Target, the ribosome-associated translation inhibitor RaiA from the Parcubacteria group: MQINIKATNLDLTPAIREYIETKIGSLKRFLKRFEDKSEVEVFVEIARTTKHHRKGNVFNAEATFSIGKKIFRAEHSDWDIRVAIDRVRDKLQEEINEYKEMKIEKYRKR

Starting minibinder, 66 residues: QAVRFRHRGQSYALLAMRSGSAAVYNHNTGRFDLALAEQIENSPSRRFRSLLREARRRDREWRRRQ

Backbone model:
């Protein structure tokens, strides 16, 4: 798994970079069987939103990767960027689980 | 949600991010193409502007359903 990170309207500190790499990287073991020919590349963007111009620091995290033509994508906003990253990781894991279960059912029916 | 297009003999998927920036995936290599994403964001090309406008429309629809 390779992780590319883009930060928009906020500084990508080493601490935040490490948090992303740890949390999103934890999906690697669920993606191993899809990496036989090439690594899965995950594109991550974190951003400070401009929804509240004066007071609120609301952060958004989103991540995207593809297996074949199937695109996996999740996003979440929170006052705490680490919480946003956590929620994105959890949503992506659910999508991976659903994809794996669909493939298992297809195999059993044949 | 992705806008599919061909460019220089390869097949791509274009996604708009929340910031409005482009993410471009190359189906032939299995990689994101950061240079082409920047090109699409900054190009005067009518074709690229149209692709990005559609990707942003689809992104807004996708986010509404999240």
């Amino acid at each position: 798994m390779q992780i590319n990170i883009k930060a928009t309207n906020l500084d990508l500190t080493p601490a935040i970079r490490e948090y992303i790499e740890t949390k999103i990287g934890s999906l690697k073991r669920f993606l191993k069987r899809f990496e036989d020919k090439s690594e899965v590349e995950v594109f991550v963007e974190i951003a400070r939103t401009t929804k509240h111009h004066r007071k609120g620091n609301v952060f958004n995290a989103e991540a995207t990767f593809s297996i074949g033509k199937k695109i996996f994508r999740a996003e979440h906003s929170d006052w705490d960027i680490r919480v946003a990253i956590d929620r994105v990781r959890d949503k992506l894991q659910e999508e991976i689980n659903e994809y794996k279960e669909m493939k298992i059912e297809k195999y059993r029916k044949r | 949600q992705a806008v599919r297009f061909r460019h220089r003999g390869q097949s791509y998927a274009l996604l708009a991010m929340r910031s409005g920036s482009a993410a471009v995936y190359n189906h032939n290599t299995g990689r994101f193409d950061l240079a082409l994403a920047e090109q699409i964001e900054n190009s005067p090309s009518r074709r690229f502007r149209s692709l990005l406008r559609e990707a942003r429309r689809r992104d807004r629809e996708w986010r509404r359903r999240q």

The site lies mostly on the target's strands. F43 and T64 sit among charged residues, including K6, E41, E45, E62, R73 and E75, while I71 and a loop carrying G68 and K69 lie to one side. The binder meets this surface with strands, loops and helices, making backbone hydrogen bonds from its A16, R18 and F32 to target R73, E62 and E41, respectively.

All structures here are computed, and every change in binding is a model's prediction rather than a measurement. Each design mutates the running best, initially the starting sequence. Residues belong to the binder unless marked as the target's.

The first design is S11->T/N28->D, and its predicted binding strength is level with the running best. Position 11 is in the second strand and position 28 in a loop. Neither has a steady contact with the target before or after, so the added methyl group and negative charge probably have little to act on.

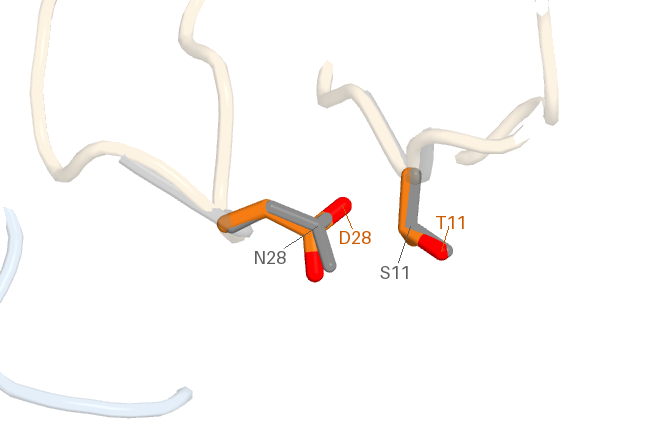
S11->T/N28->D, with no target residue near enough to draw; close-ups show old side chains in gray, new ones in orange and target residues in blue. Here and below, any dashes link polar atoms that lie close in one sampled model; the description keeps to bonds found in a majority of the models.

According to the prediction, A13->M/A23->D binds the target far worse than the running best. In the second strand, methionine turns a glancing contact with target I71 into proper packing. In the third, aspartate replaces an alanine lying against target F43, and nearby F32 loses target T64. Pressing a carboxylate against a hydrophobic ring is a plausible cost, although the two mutations are not tested separately.

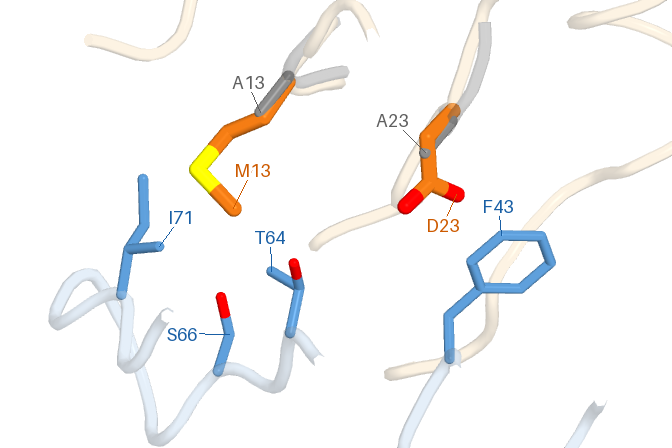
A13->M/A23->D with target F43, T64, S66 and I71.

According to the structural model, R18->A leaves binding essentially unaffected. This loop arginine rests against target T49 and N60, and alanine gives up those contacts. The hydrogen bond to target E62 survives because it comes from the backbone, which suggests that the main chain matters more here than the side chain.

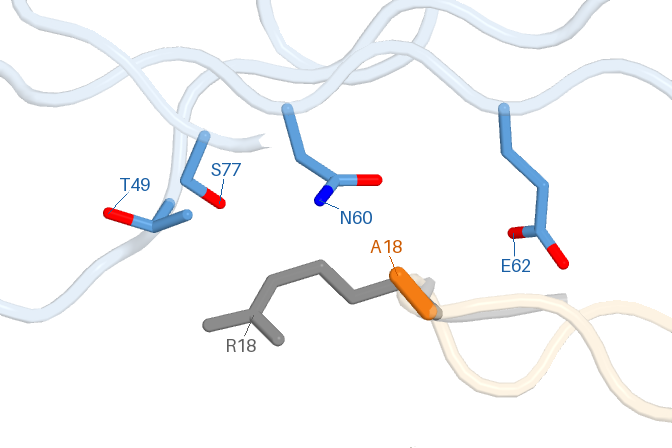
R18->A with target T49, N60, E62 and S77.

For H27->F, predicted binding is stronger than for the running best. The loop histidine only grazes target G68 and K69, whereas phenylalanine settles against target K69 and I71. A nonpolar ring suits both isoleucine and the hydrocarbon stem of lysine, which may explain the gain. R4 also picks up a hydrogen bond to the backbone of target K69. This becomes the running best.

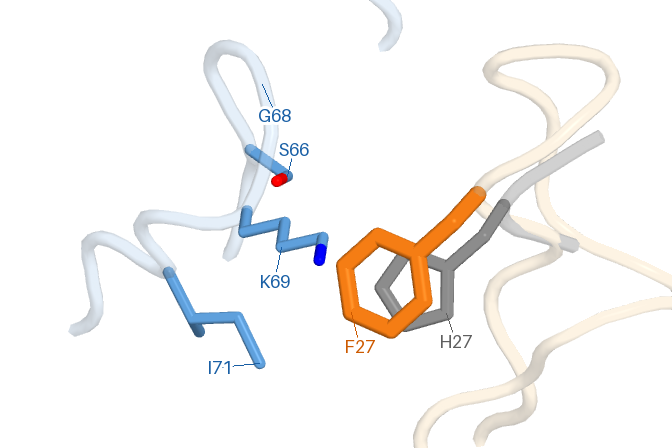
H27->F with target S66, G68, K69 and I71.

D59->S is predicted to bind better than the running best. The aspartate, in the second helix, forms a salt bridge with target R73, a residue that serine hardly reaches. Losing that bridge does not itself explain a gain. The benefit may come from adjustments elsewhere: Q1 now meets target R73, L15 meets target T64, and R18 forms a salt bridge with target E75. S59 is carried forward.

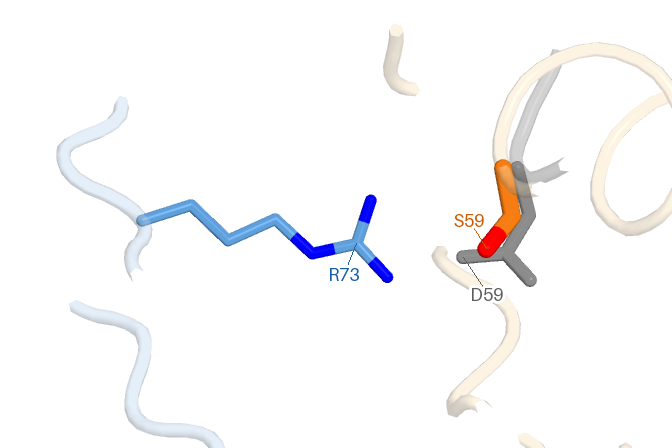
D59->S with target R73.

In the model, R4->L makes no real difference to binding. Arginine in the first strand donates a hydrogen bond to the backbone of target K69, while leucine has no lasting contact with the target. That bond appears dispensable, perhaps because water can satisfy the same groups. The running best keeps R4.

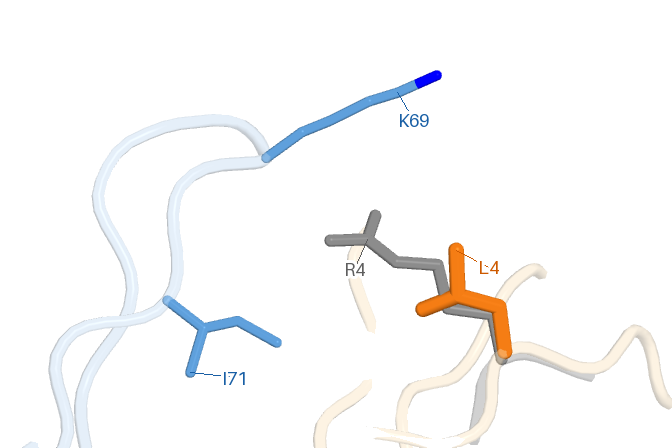
R4->L with target K69 and I71.

Computed binding strength for S19->D/E41->Q is far lower than for the running best. The loop serine hydrogen-bonds to target E45. Aspartate gains a salt bridge with target K6, but puts its negative charge beside that same glutamate. Meanwhile, neutralizing the binder's E41, in the first helix, removes its own salt bridge with target K6. Either the repulsion or the lost bridge could contribute, and R63 also loses its pairing with target E75.

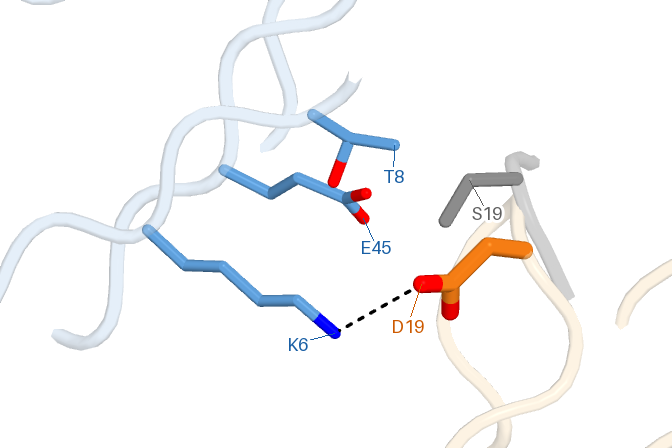
S19->D with target K6, T8 and E45.

The prediction has F27->I binding worse than the running best. Isoleucine is hydrophobic too, but it merely brushes target K69 and loses the ring's contact with target I71. Hydrophobicity alone seems insufficient in this loop, where a shorter, branched side chain covers less of the target.

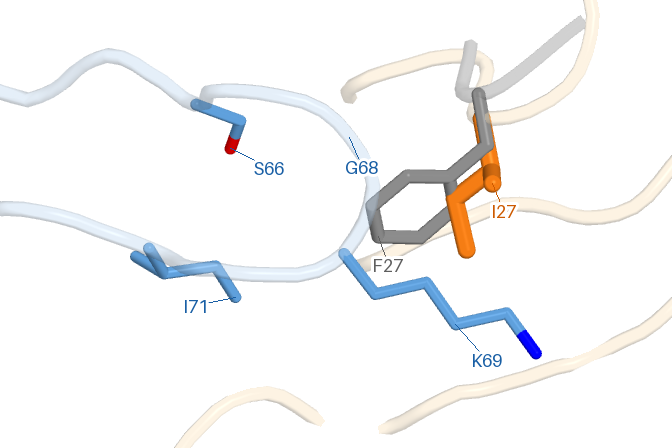
F27->I with target S66, G68, K69 and I71.

According to the model, R4->L/W62->K sharply decreases binding. Tryptophan in the second helix spreads across target R73, A74 and E75, and lysine keeps none of these contacts, despite a charge that could complement the glutamate. Leucine again loses the bond to target K69. Since R4->L alone is neutral in this same running best, the loss of the broad indole ring is the likely cause.

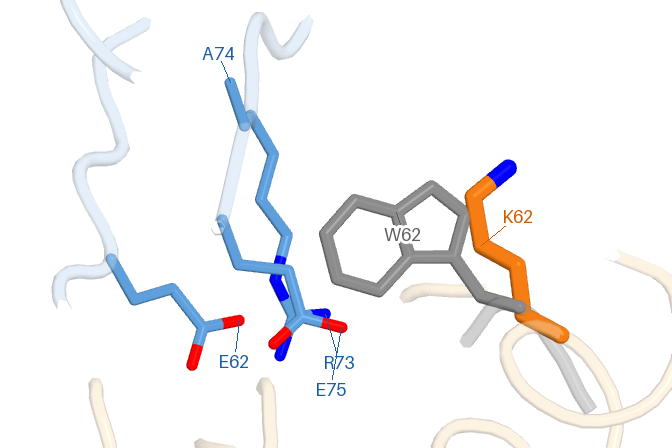
W62->K with target E62, R73, A74 and E75.

Predicted binding for F32->Y/R63->L is stronger than for the running best. In the fourth strand, tyrosine preserves phenylalanine's contacts with target E41, F43 and T64, and adds a hydrogen bond to the backbone of target T64. In the second helix, leucine gives up salt bridges with target E62 and E75 and rests against the latter instead. This also removes a positive charge near target R73, which now hydrogen-bonds to S59. The new bonds and the relieved repulsion may each help, and both mutations are carried forward.

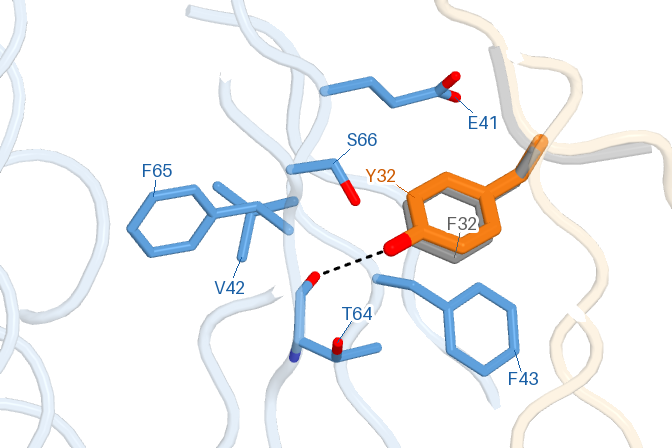
F32->Y with target E41, V42, F43, T64, F65 and S66.

A2->W/A13->V is expected to bind far worse than the running best. Both alanines, one near the N-terminus and one in the second strand, lightly touch target I71, and both replacements pack against it. Yet R4 loses its bond to target K69, and W62 loses target A74. Two enlarged side chains meeting one isoleucine may push the binder out of position, though the contacts do not single out either mutation.

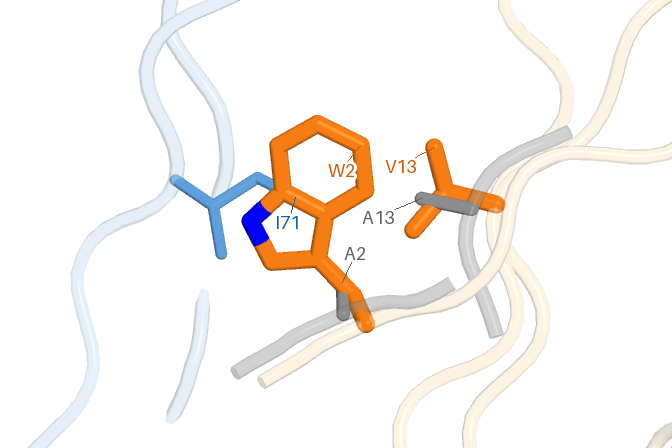
A2->W/A13->V with target I71.

R4->M leaves modelled binding about where it is. Methionine gives up the hydrogen bond to the backbone of target K69, removes a positive charge near that lysine, and only skims target I71. As with leucine, the arginine seems to offer little net benefit. The running best is unchanged.

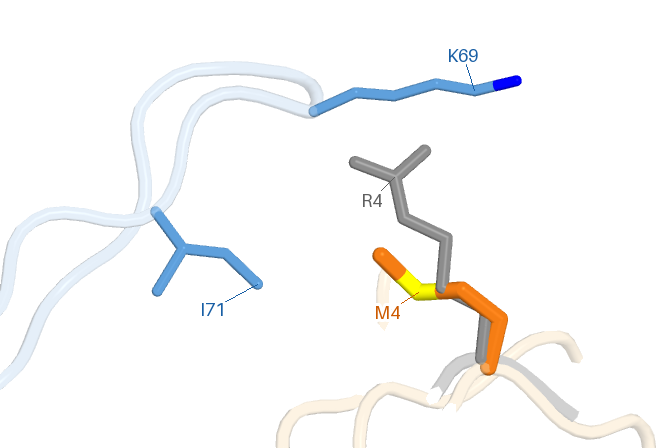
R4->M with target K69 and I71.

With L15->F/R18->I, predicted binding falls far below the running best. Leucine in the second strand lies against target T64 and R73, but phenylalanine leaves both for target I71. Isoleucine at 18 keeps the backbone bond to target E62 and replaces the salt bridge to target E75 with nonpolar contact. The earlier tolerance of alanine at 18 casts suspicion on F15, although a branched residue against acidic neighbors could carry its own cost.

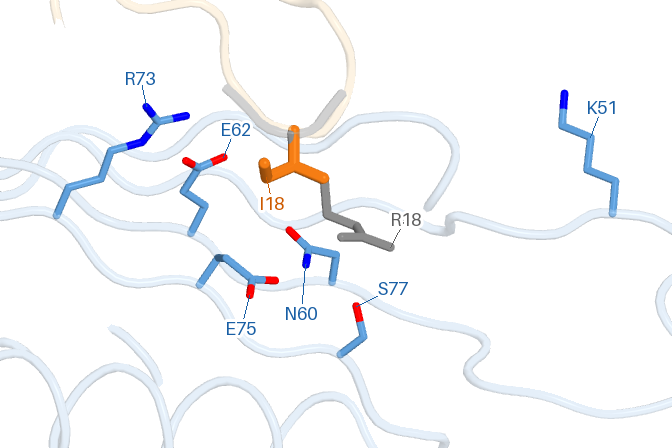
R18->I with target K51, N60, E62, R73, E75 and S77.

According to the prediction, S19->E/W62->N binds worse than the running best. Glutamate abandons serine's hydrogen bond to target E45 and reaches toward target A47, T49 and N60. Asparagine retains only a faint contact with target R73 from the patch that tryptophan covers. The result fits the earlier loss at 62, but with both positions changed, the blame cannot be divided.

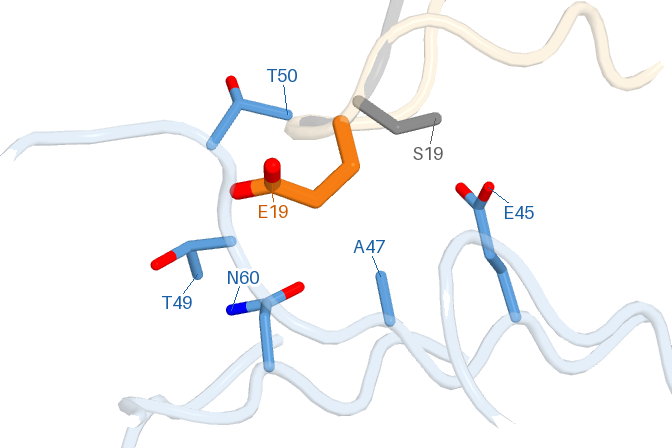
S19->E with target E45, A47, T49, T50 and N60.

Restoring the starting residue with F27->H has no clear effect on modelled binding. In the current running best, phenylalanine makes only light contact with target G68 and K69, and histidine just grazes target G68. The ring's earlier advantage may have depended on packing against target K69 and I71, which is no longer present. F27 stays, but its value appears to depend on the rest of the binder.

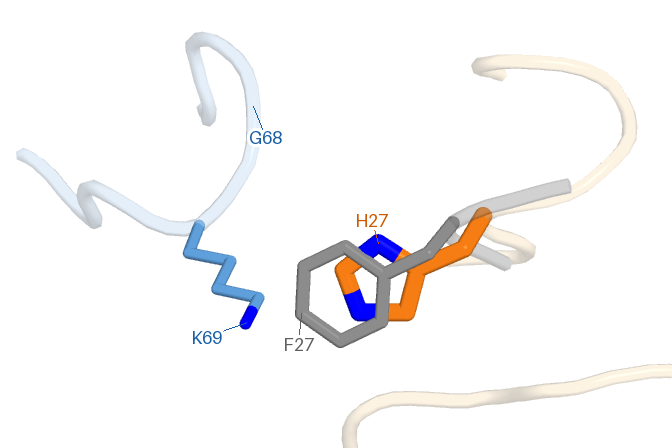
F27->H with target G68 and K69.

Computed binding for R4->E/R31->E is weaker than for the running best. E4 exchanges a hydrogen bond to the backbone of target K69 for a salt bridge with that lysine. In the fourth strand, R31 hydrogen-bonds to target Q2 and forms a salt bridge with target E41, and glutamate loses both. Given the tolerance seen at 4, reversing the charge beside an acidic target residue is the likelier problem, though it is not tested alone.

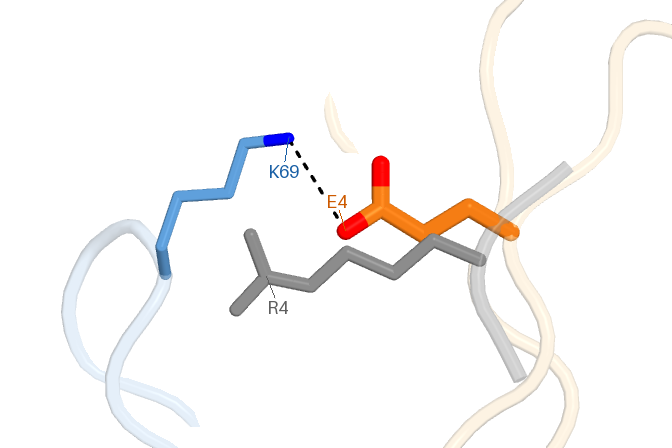
R4->E with target K69.

R18->K/S21->A is predicted to bind much like the running best. Lysine loses contact with target N60 but keeps the backbone bond to target E62 and the salt bridge with target E75. Alanine in the third strand drops serine's hydrogen bonds to target K6 and E45, which suggests that these add little overall. Neither mutation is kept.

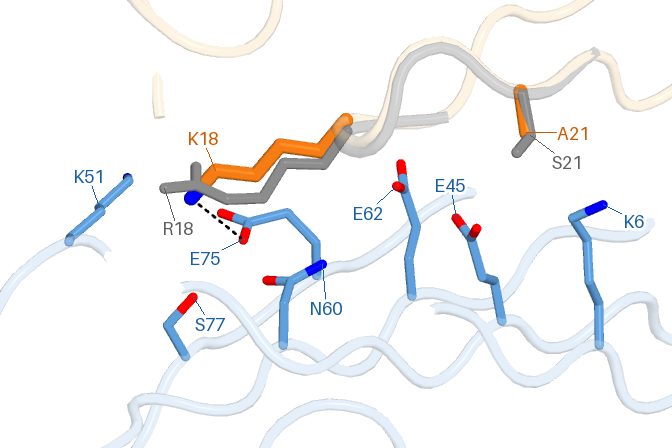
R18->K/S21->A with target K6, E45, K51, N60, E62, E75 and S77.

According to the model, A13->E leaves binding roughly unchanged. Glutamate reaches further than alanine, hydrogen-bonding to target S66 and lying against target I71. The cost of partly shielding its charge from water may offset those contacts. Position 13 can evidently hold a longer side chain, so size there is unlikely to explain the earlier losses by itself. The running best keeps alanine.

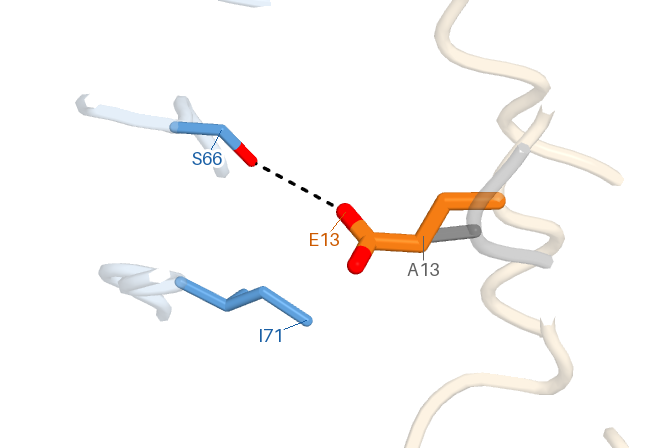
A13->E with target S66 and I71.

For L15->F/L34->Y, predicted binding is far weaker than for the running best. In the first helix, tyrosine keeps leucine's contacts with target N4 and F43 and adds hydrogen bonds to target N4 and E41. F15 again leaves target T64 and R73 for target I71. Both designs containing F15 suffer large predicted losses, making it the common suspect, but Y34 is never tried without it.

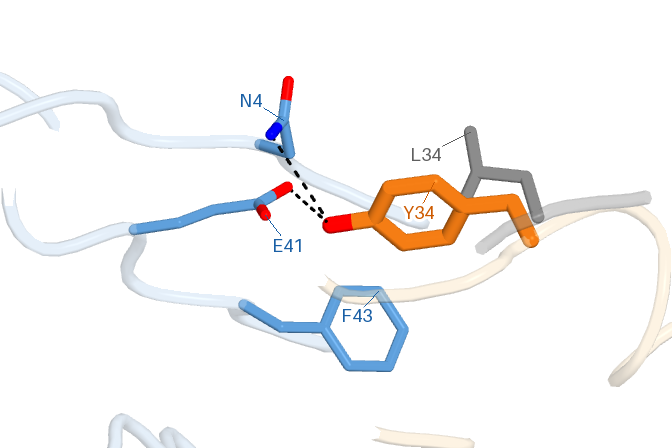
L34->Y with target N4, E41 and F43.

The overall best is H27->F/F32->Y/D59->S/R63->L. It is predicted to bind far better than the starting design, and the model is confident in its interface.

Its sequence: QAVRFRHRGQSYALLAMRSGSAAVYNFNTGRYDLALAEQIENSPSRRFRSLLREARRRSREWLRRQ

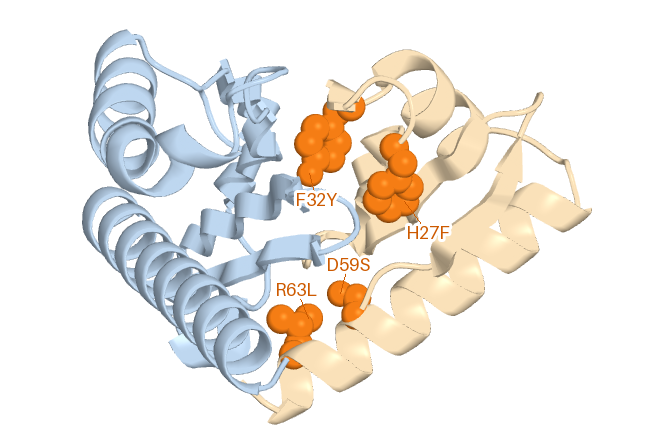
The final complex, with the target in pale blue, the binder in pale orange and side chains that differ from the start as orange spheres.

The predictions favor a binder that covers the target's strands with well-fitted, largely nonpolar side chains, supported by backbone hydrogen bonds from positions 16, 18 and 32. M17, A23, Y32 and L34 surround target F43, with the tyrosine also bonding to the backbone of target T64. Leucine at 15 fits against target T64 and R73, and a broad aromatic ring at 62 covers target R73, A74 and E75. Beside that ring, the model prefers a small neutral serine at 59 and favors leucine at 63 as tested together with Y32. Phenylalanine at 27 seems useful when it can reach target K69 and I71.

Among the polar contacts, those worth preserving appear to be R31 with target E41, S19 with target E45, and the binder's E41 with target K6, although the evidence comes from paired mutations. Positions 4, 11, 18, 21 and 28 tolerate at least some substitutions, as does 13 with glutamate.

The predictions argue against replacing W62 with lysine or asparagine, or F27 with isoleucine. With less certainty about the individual mutations, they also discourage phenylalanine at 15, enlarging 2 and 13 together, and acidic residues at 19, 23 or 31. An extra salt bridge or hydrogen bond is no guarantee of better predicted binding on this surface, where the fit of the surrounding side chains seems to matter more.